# Fitting an antibody to a helix-and-loop surface of DNA gyrase

This site on DNA gyrase from Eubacteriales posed a mixed chemical problem. Methionine, leucine and aromatic side chains offered nonpolar surface, but among them lay charged groups and exposed backbone, which need new partners when a binder displaces their water. All structures and outcomes described here were computed from models of the interface, not measured.

Target sequence: MSITEETRREGHAAVDKAKRQAMILGCLHGRQMTARQIAYELGFSDLNAVKPRLTELRKAGRVKAVGKQKDPLTGVSVAVYEVVERCWKTVT

Starting antibody Fv: VH: QITLKESGPTLVKPTQTLTLTCTVSGFSVEFRQVHWIRQPPGKALEWLGVIYGNGNKRYNAAFMSRLTITKDNSKNQVVLTMNNMDPVDTATYYCARKDLPSPGFEYWGQGTLVTVSS VL: DIQMTQSPSSLSASVGDRVTITCKASQDISKYLAWYQQKPGKAPKLLIYDATNRATGVPDRFSGSGYGTDFTFTISSLQPEDIATYFCQQGYGTSPTFGQGTKLEIK

Predicted complex (target, then binder):
């Protein structure tokens, strides 16, 4: 693989991550959802399409966990997320 | 306010291809899945398929050989295409949205009756 | 596919009566069942989701119960405007399926 091809792949991966983060934020707008519900709504079959992006968004302060709910597929208690509304100036 | 509205021909001949458009407002089809559901006169509703926010699709197995669902995010439209129409396909066609986390369809278009006859 | 079987197929009752409609799934669907009202010429209206929860704006005379395979929909005191067809829908899998409906008439 050439340096140019490696750089092009890295650029595409960064754009893909940012696009997926934006889709997750758009999906969560005004709603509270688990990772599986986000994946289902957006059409991803693998939770790994969503969970790393949620971790990134949570570390960046863009989403927060607000509760837990039982995953109907696995029976395991999983986090419920929502968008962080950090600016009081936007609440009216 | 969330609305969905089906548009397209109301009469098609057997063997022709049906194309219906669902025009959506109040939410973006880029971030929400949209379903197609039909109801033959006097019969139960039949789920046809879904297009997801990422563009992936899932079809009812009974229709998947002749069914295509596509979308245009910039126009906020979802398009149903069904090939080789037959009189048994006469039905009211709806587009609908699920309201997660609920499994139910909370938002429906008004529906459009498509008649398939010579 | 998960089959949904409703009972009865039609029903006649008087204003003020308690009305009960049942829906049976061919396999365990947990709580993931919805109930709809449909009047002639209109799109279905969601009444109940997750087996027991009323949708926004739905009068409290409408209720649902059940879990797993057996579900019940109840109108506690039938009103004249409740003339419609009622049907269930499972949302457990990715392929939703609908009951055949119960046509409700007022005597």
């Amino acid at each position: 693989m050439s340096i140019t091809e490696e750089t092009r792949r890295e650029g595409h991966a960064a754009v893909d991550k940012a696009k997926r983060q934006a889709m997750i934020l758009g999906c969560l707008h005004g709603r509270q959802m688990t990772a599986r519900q986000i994946a289902y709504e957006l059409g991803f079959s693998d939770l790994n399409a969503v969970k790393p992006r949620l971790t990134e968004l949570r570390k960046a302060g863009r989403v927060k966990a607000v509760g837990k709910q039982k995953d109907p597929l696995t029976g395991v208690s999983v986090a419920v997320y929502e968008v962080v509304e950090r600016c009081w100036k936007t609440v009216t | 306010q969330i609305t969905l509205k089906e548009s397209g021909p109301t009469l098609v001949k057997p063997t022709q291809t049906l194309t219906l458009t669902c025009t959506v407002s109040g939410f973006s089809v880029e971030f929400r899945q949209v379903h197609w559901i039909r109801q033959p006169p006097g019969k139960a509703l039949e789920w046809l398929g879904v297009i997801y926010g990422n563009g992936n699709k899932r079809y009812n197995a009974a229709f998947m050989s002749r069914l295509t669902i596509t979308k245009d995010n910039s126009k906020n439209q979802v398009v149903l295409t069904m090939n080789n129409m037959d009189p048994v396909d006469t039905a009211t066609y709806y587009c609908a949205r699920k309201d997660l986390p609920s499994p139910g369809f909370e938002y429906w278009g008004q529906g459009t009756l498509v008649t398939v006859s010579s | 596919d998960i089959q949904m079987t409703q009972s009865p197929s039609s029903l006649s009752a008087s204003v003020g009566d308690r009305v009960t409609i049942t829906c049976k799934a061919s396999q365990d669907i947990s709580k993931y069942l919805a109930w709809y009202q449909q009047k002639p010429g209109k799109a279905p209206k969601l009444l109940i989701y997750d087996a027991t929860n009323r949708a926004t704006g739905v009068p409290d005379r409408f209720s649902g119960s059940g879990y797993g395979t057996d579900f019940t929909f109840t109108i506690s005191s039938l009103q004249p405007e409740d003339i419609a067809t009622y049907f269930c829908q499972q949302g457990y899998g990715t392929s939703p399926t609908f009951g055949q409906g119960t046509k409700l008439e007022i005597k």

H: and L: mark the binder's heavy and light chains, and unprefixed residues belong to the target. Numbering runs sequentially along each chain.

In the starting model, H:Phe31 of CDR-H1 lay against helical Met23 and Gly26, while H:Arg32 and H:Gln33 hydrogen-bonded to target backbone. CDR-H2 followed the stretch from Glu41 to Phe44, where a helix gives way to a loop. CDR-H3 reached Tyr40 and Glu41, and L:Tyr32 touched Pro72.

## 1. H:Phe31 and H:Leu100

Changing H:phenylalanine 31 to leucine and H:leucine 100 to aspartate weakened predicted binding relative to the start. The ring had covered Met23 and Gly26, and H:Leu100 had rested against Tyr40 and Glu41. The candidate could not be placed reliably, so repulsion between the aspartate and Glu41 was only a possible explanation.

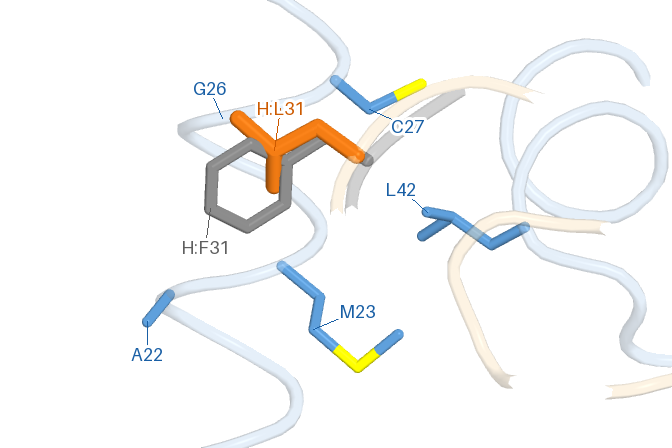
H:phenylalanine 31 to leucine, overlaid on the earlier pose, with the old side chain gray, the new one orange and target residues, including Met23 and Gly26, blue. These views use one predicted model apiece and draw its polar contacts as dashes; the text counts only contacts that most of the models share.

## 2. H:Phe31 and H:Leu100

With H:phenylalanine 31 to tyrosine and H:leucine 100 to phenylalanine, the candidate scored about level with the start, which remained the running best. Tyrosine preserved the contacts with Met23 and Gly26, suggesting that either ring suited this patch. H:Phe100 traded Tyr40 and Glu41 for Arg31, Met33 and Gln37.

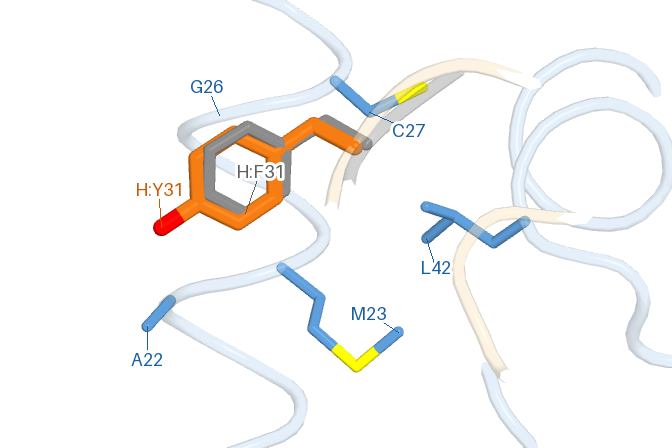
H:phenylalanine 31 to tyrosine beside Met23 and Gly26.

## 3. H:Tyr52 and H:Lys98

Computed binding went down with H:tyrosine 52 to valine and H:lysine 98 to phenylalanine. The CDR-H2 tyrosine had lain across Leu42 and Gly43, and the CDR-H3 lysine had hydrogen-bonded to Tyr40. No dependable pose emerged, but valine has less reach and a phenylalanine side chain cannot donate that bond.

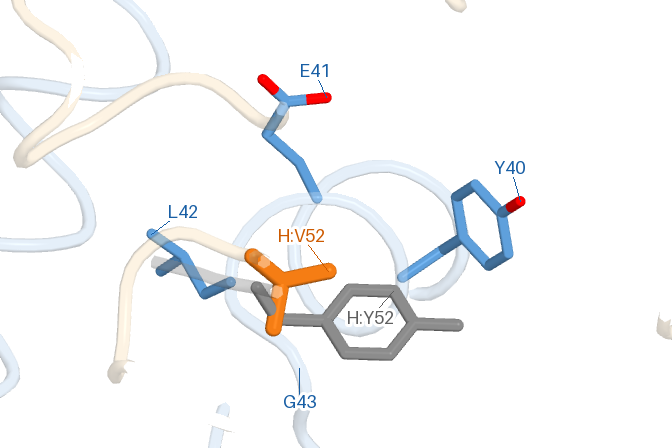
H:tyrosine 52 to valine near Leu42 and Gly43.

## 4. H:Gly53 and H:Pro101

The replacements H:glycine 53 to isoleucine and H:proline 101 to leucine scored below the running best. H:Gly53 had bonded backbone to backbone with Glu41, whereas H:Pro101 had only grazed Gln37. The new arrangement was uncertain; a branched side chain may have obstructed the close backbone approach.

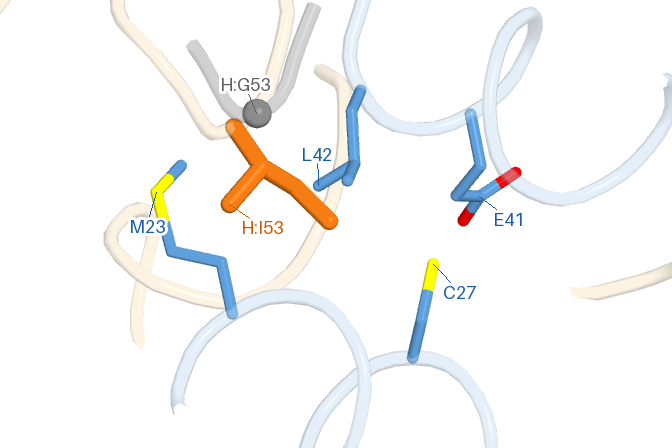
H:glycine 53 to isoleucine near Glu41 and Leu42.

## 5. H:Gln33 and H:Asn54

Changing H:glutamine 33 to glutamate and H:asparagine 54 to histidine made binding less likely, by the model. H:Gln33 had bonded to the backbone of Tyr40, and H:Asn54 to that of Leu42 and Gly43. The pose was unresolved, though glutamate would lose the amide's donor and bring negative charge near Glu41.

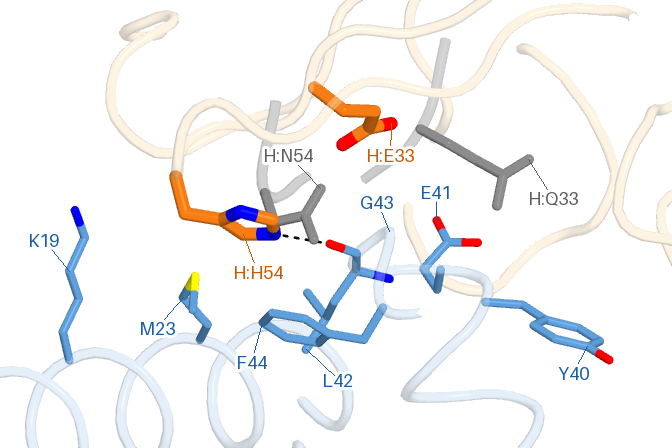
H:glutamine 33 to glutamate and H:asparagine 54 to histidine along Tyr40 to Phe44.

## 6. H:Arg32 and H:Gly53

Predicted binding was weaker after H:arginine 32 to glycine and H:glycine 53 to arginine. Removing the original arginine took away a side chain bonded to the backbone of Gly26 and Cys27, while the new one may have crowded the approach to Glu41. No trustworthy pose was available to separate these possibilities.

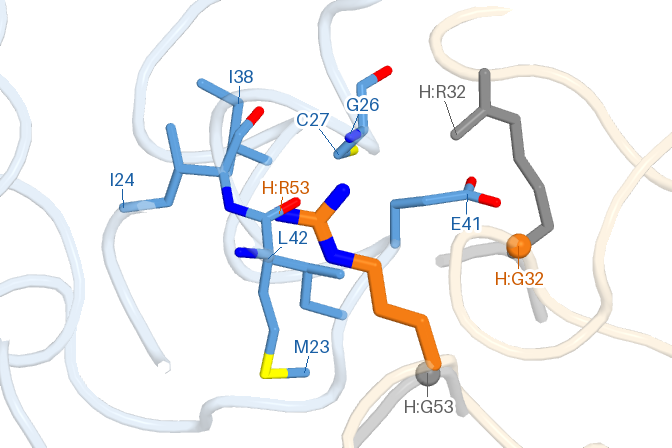
H:arginine 32 to glycine and H:glycine 53 to arginine, overlaid on the earlier pose near Gly26, Cys27 and Glu41.

## 7. H:Arg32 and H:Gly53

Combining H:arginine 32 to tyrosine with H:glycine 53 to aspartate left computed binding about unchanged, and neither was kept. The old hydrogen bonds to Gly26, Cys27 and Glu41 disappeared, and the antibody adopted a different pose in which neither new residue consistently met the target. These contacts did not explain the tie.

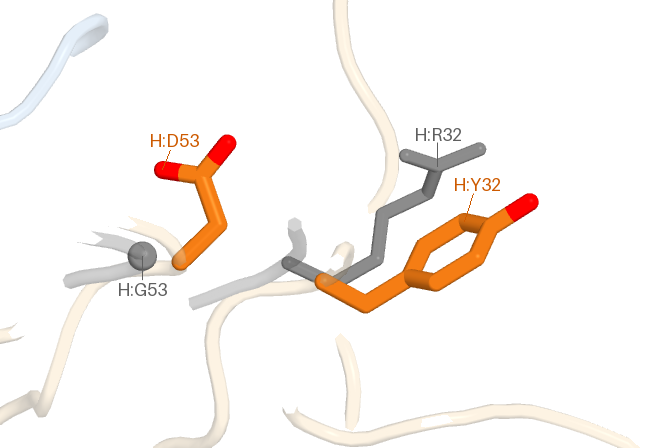
H:arginine 32 to tyrosine and H:glycine 53 to aspartate, with the old binder overlaid on the new pose and no target residue near enough to draw.

## 8. H:Tyr52 and H:Asn54

The candidate carrying H:tyrosine 52 to methionine and H:asparagine 54 to glutamate scored below the running best. It gave up both a ring and an amide that had engaged Leu42 and Gly43, and found no convincing placement. A carboxylate would probably be a poor partner for the backbone carbonyls there.

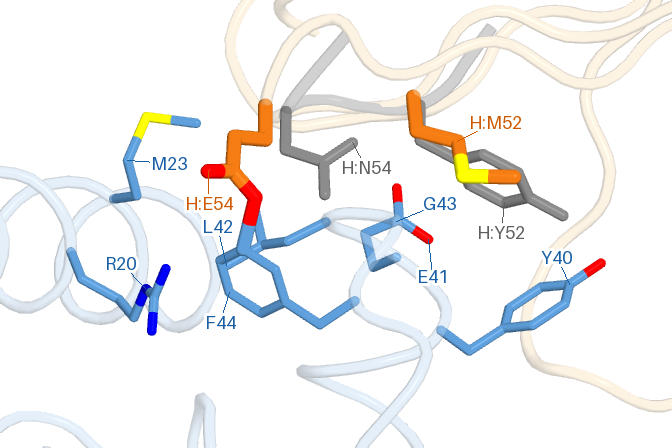
H:tyrosine 52 to methionine and H:asparagine 54 to glutamate around Leu42, Gly43 and Phe44.

## 9. H:Phe31 and H:Tyr52

With H:phenylalanine 31 to asparagine and H:tyrosine 52 to tryptophan, computed binding fell. Asparagine offered little to cover Met23, and tryptophan may have been too bulky against Leu42 and Gly43. The model did not settle on a pose that could confirm either idea.

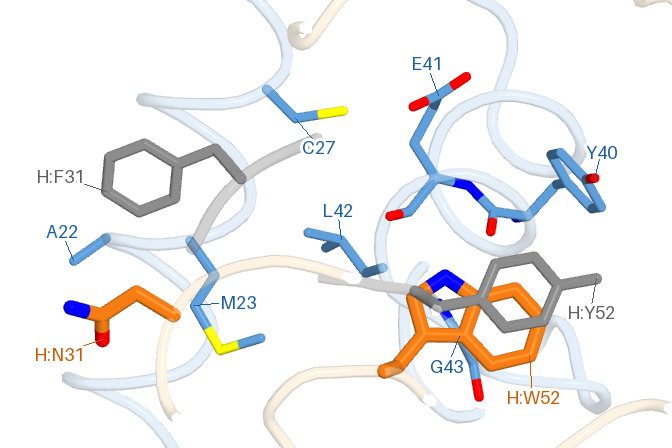
H:phenylalanine 31 to asparagine and H:tyrosine 52 to tryptophan near Met23, Leu42 and Gly43.

## 10. H:Ser102 and H:Pro103

The modelled interface improved with H:serine 102 to asparagine and H:proline 103 to arginine, making this the running best. Neither original CDR-H3 residue had held a stable contact. The longer H:Asn102 now hydrogen-bonded to Gln37, H:Pro101 settled against Gln37 and Tyr40, and the backbone of H:Asp99 bonded to Arg31. H:Arg103 found no lasting partner, so any contribution from it was probably through loop shape.

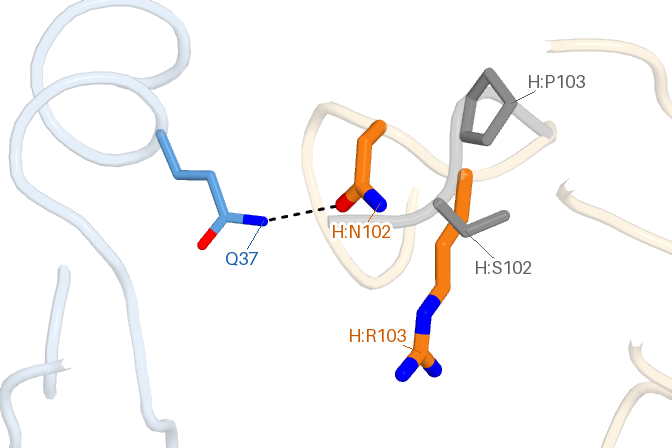
H:serine 102 to asparagine and H:proline 103 to arginine near Gln37, with the old binder overlaid on the new pose.

## 11. H:Phe31 and H:Pro101

Pairing H:phenylalanine 31 to tyrosine with H:proline 101 to glycine made predicted binding much weaker. The proline had been nestled against Met33, Gln37 and Tyr40, and the candidate had no reliable pose. Since tyrosine had been tolerated in candidate 2, suspicion fell on glycine, which removes packing surface and loosens a loop, although the backgrounds differed.

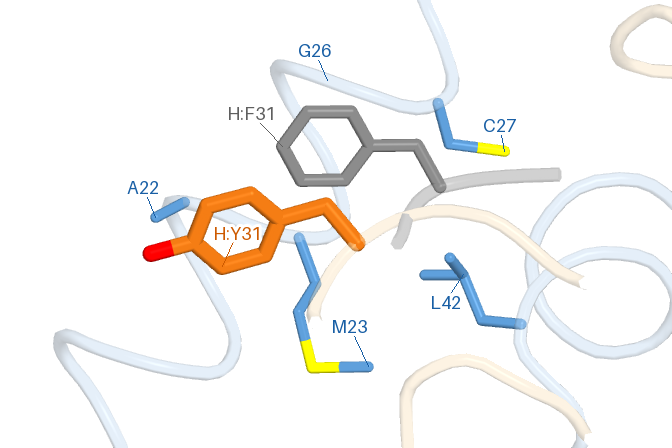
H:phenylalanine 31 to tyrosine near Met23, Gly26 and Cys27.

## 12. H:Asn54 and H:Lys98

Computed binding rose sharply with H:asparagine 54 to threonine and H:lysine 98 to proline, and both were carried forward. Threonine kept a hydrogen bond to the Leu42 backbone and fitted against Met23, Leu42 and Phe44. Proline made no persistent contact, and hydrogen bonds to Tyr40 and Gly43 were lost, as was that from H:Gly53 to Glu41, while H:Gln33 gained one to the Glu41 backbone. Threonine's methyl group may have suited the nonpolar cluster, or proline may have stiffened CDR-H3.

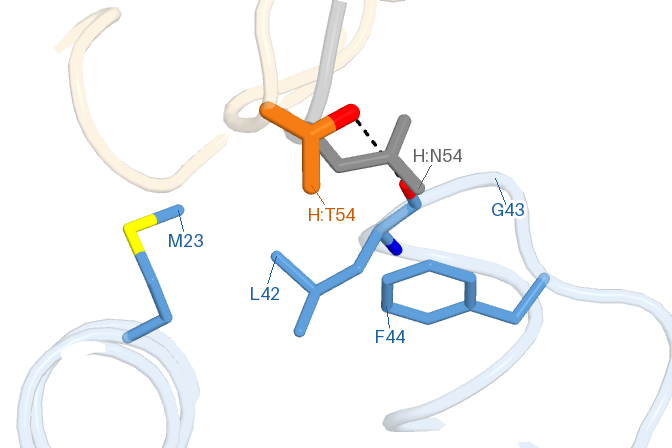
H:asparagine 54 to threonine among Met23, Leu42 and Phe44.

## 13. H:Ser28 and H:Phe31

After H:serine 28 to threonine and H:phenylalanine 31 to asparagine, the modelled interface deteriorated markedly. Neither H:Ser28 nor H:Thr28 engaged the target consistently. H:Asn31 still met Gly26 but lost Met23, and the running best's salt bridge between H:Asp99 and Arg31 also disappeared. Loss of the ring seemed the likelier cause.

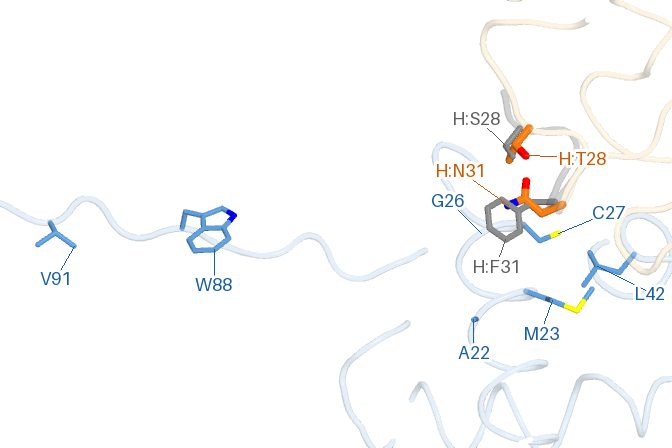
H:serine 28 to threonine and H:phenylalanine 31 to asparagine, shown with Met23, Gly26 and Trp88.

## 14. H:Glu30 and H:Arg103

Predicted binding hardly moved with H:glutamate 30 to glutamine and H:arginine 103 to lysine, so the running best stood. H:Gln30 only brushed Met23, as the glutamate had. H:Arg103 had been close to the similarly charged Arg31, whereas lysine skimmed Gln37. Both positions appeared peripheral.

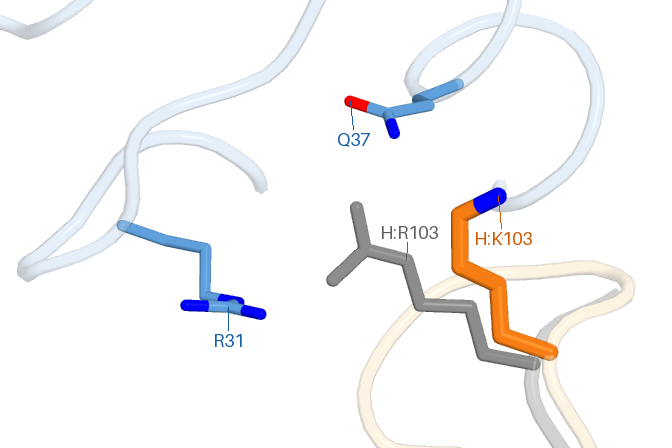
H:arginine 103 to lysine near Arg31 and Gln37.

## 15. H:Phe31 and H:Tyr52

Changing H:phenylalanine 31 to threonine and H:tyrosine 52 to threonine left the candidate far less likely to bind, by the model. Its placement was uncertain. Small branched side chains presumably could not replace the broad ring faces over Met23 and Gly26 and over Leu42 and Gly43.

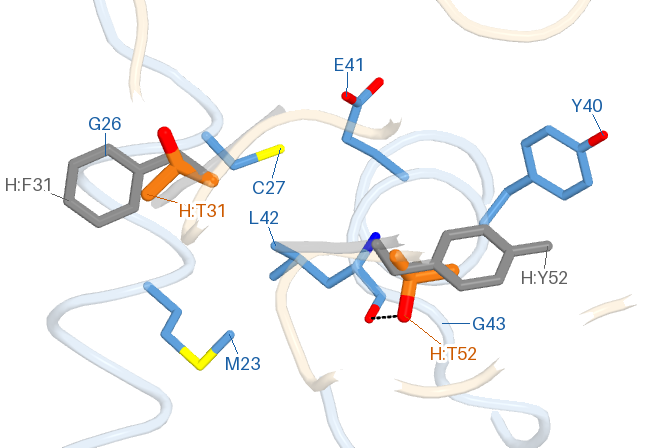
H:phenylalanine 31 to threonine and H:tyrosine 52 to threonine beside Met23, Gly26, Leu42 and Gly43.

## 16. H:Thr54 and H:Arg103

The reversions H:threonine 54 to asparagine and H:arginine 103 to proline scored far below the running best. Asparagine recovered its hydrogen bonding to Gly43 but lost Met23, and H:Leu100 no longer packed against Arg31 and Met33. Packing apparently mattered more than the added hydrogen bonds. H:Pro98 was still present, so it could not sustain the gain without at least one of the reverted residues.

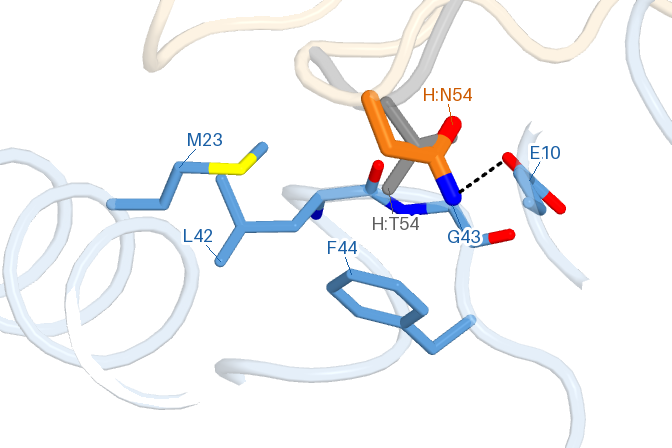
H:threonine 54 to asparagine near Met23, Leu42 and Phe44, with the old binder overlaid on the new pose.

## 17. H:Gln33 and H:Leu100

Computed binding dropped steeply with H:glutamine 33 to tyrosine and H:leucine 100 to valine. The glutamine had bonded to the backbone of Tyr40 and Glu41, and the leucine had reached Arg31, Met33 and Gln37. Tyrosine may have been too large or valine too short, but no credible pose showed which.

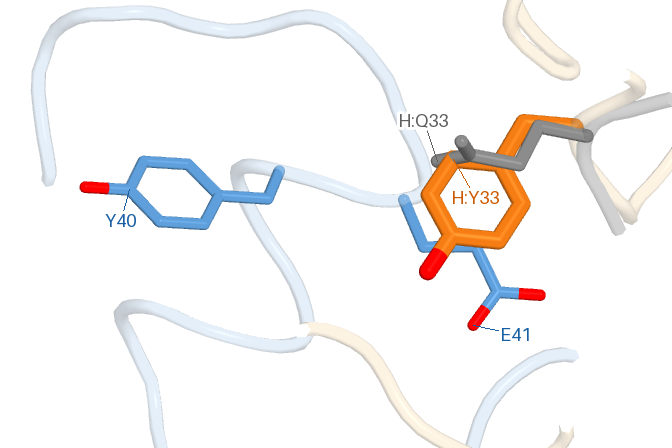
H:glutamine 33 to tyrosine beside Tyr40 and Glu41.

## 18. H:Asn56 and L:Pro96

With H:asparagine 56 to isoleucine and L:proline 96 to threonine, predicted binding was stronger, and the candidate became the running best. H:Asn56 had lacked a regular partner since candidate 12, whereas isoleucine lay against Phe44. H:Pro101 regained Gln37, and H:Gln33 lost its bond to the Glu41 backbone. The CDR-L3 position held no stable contact before or after, so the new nonpolar contact was the more direct explanation, though it was not tested alone.

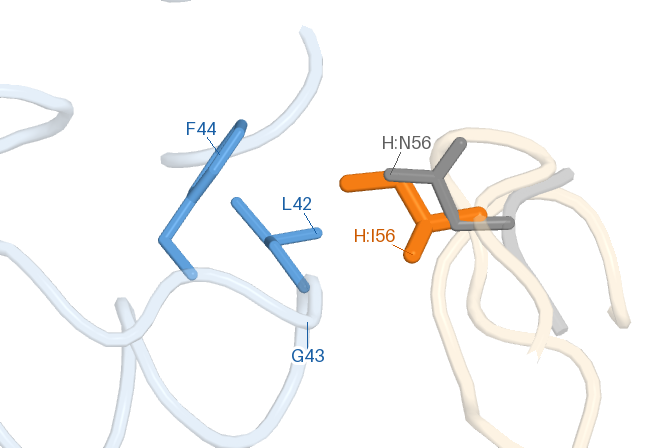
H:asparagine 56 to isoleucine near Leu42, Gly43 and Phe44.

## The resulting design

Candidate 18 was the overall best and scored far above the start. It carried the replacements H:Thr54, H:Ile56, H:Pro98, H:Asn102, H:Arg103 and L:Thr96.

Final sequence: VH: QITLKESGPTLVKPTQTLTLTCTVSGFSVEFRQVHWIRQPPGKALEWLGVIYGTGIKRYNAAFMSRLTITKDNSKNQVVLTMNNMDPVDTATYYCARPDLPNRGFEYWGQGTLVTVSS VL: DIQMTQSPSSLSASVGDRVTITCKASQDISKYLAWYQQKPGKAPKLLIYDATNRATGVPDRFSGSGYGTDFTFTISSLQPEDIATYFCQQGYGTSTTFGQGTKLEIK

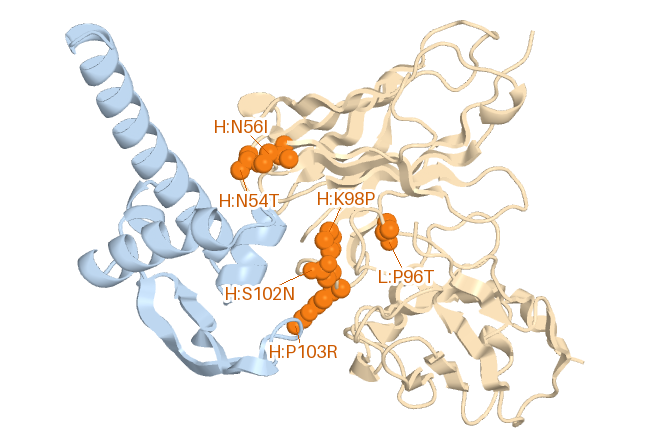
The whole final complex, with the target pale blue, the binder pale orange and side chains that differ from the start as orange spheres.

## What the predictions favored

The predictions favored aromatic faces where target glycines left the surface open: H:Phe31, or probably tyrosine, over Met23 and Gly26, and H:Tyr52 over Leu42 and Gly43. Around Phe44 they preferred branched side chains with nonpolar surface, H:Thr54 and H:Ile56, with the threonine hydroxyl still satisfying the Leu42 backbone.

Polar anchoring came from the donors H:Arg32 and H:Gln33, bonded to the backbone of Cys27 and Tyr40, and from salt bridges joining H:Arg32 to Glu41 and H:Asp99 to Arg31. CDR-H3 also supplied packing, with H:Leu100 against Arg31 and Met33, and H:Pro101 and H:Asn102 against Tyr40. At the edge, L:Lys31, L:Tyr32 and L:Tyr92 covered Pro72 and Leu73.

Because replacements came in pairs, the warnings for single positions remained inferences. Predicted binding was weaker in candidates that removed the ring of H:Phe31, replaced H:Tyr52, H:Gln33 or H:Pro101, shortened H:Leu100, or put glutamate or histidine at heavy-chain position 54. Above all, the models discouraged giving up close nonpolar packing for extra hydrogen bonds.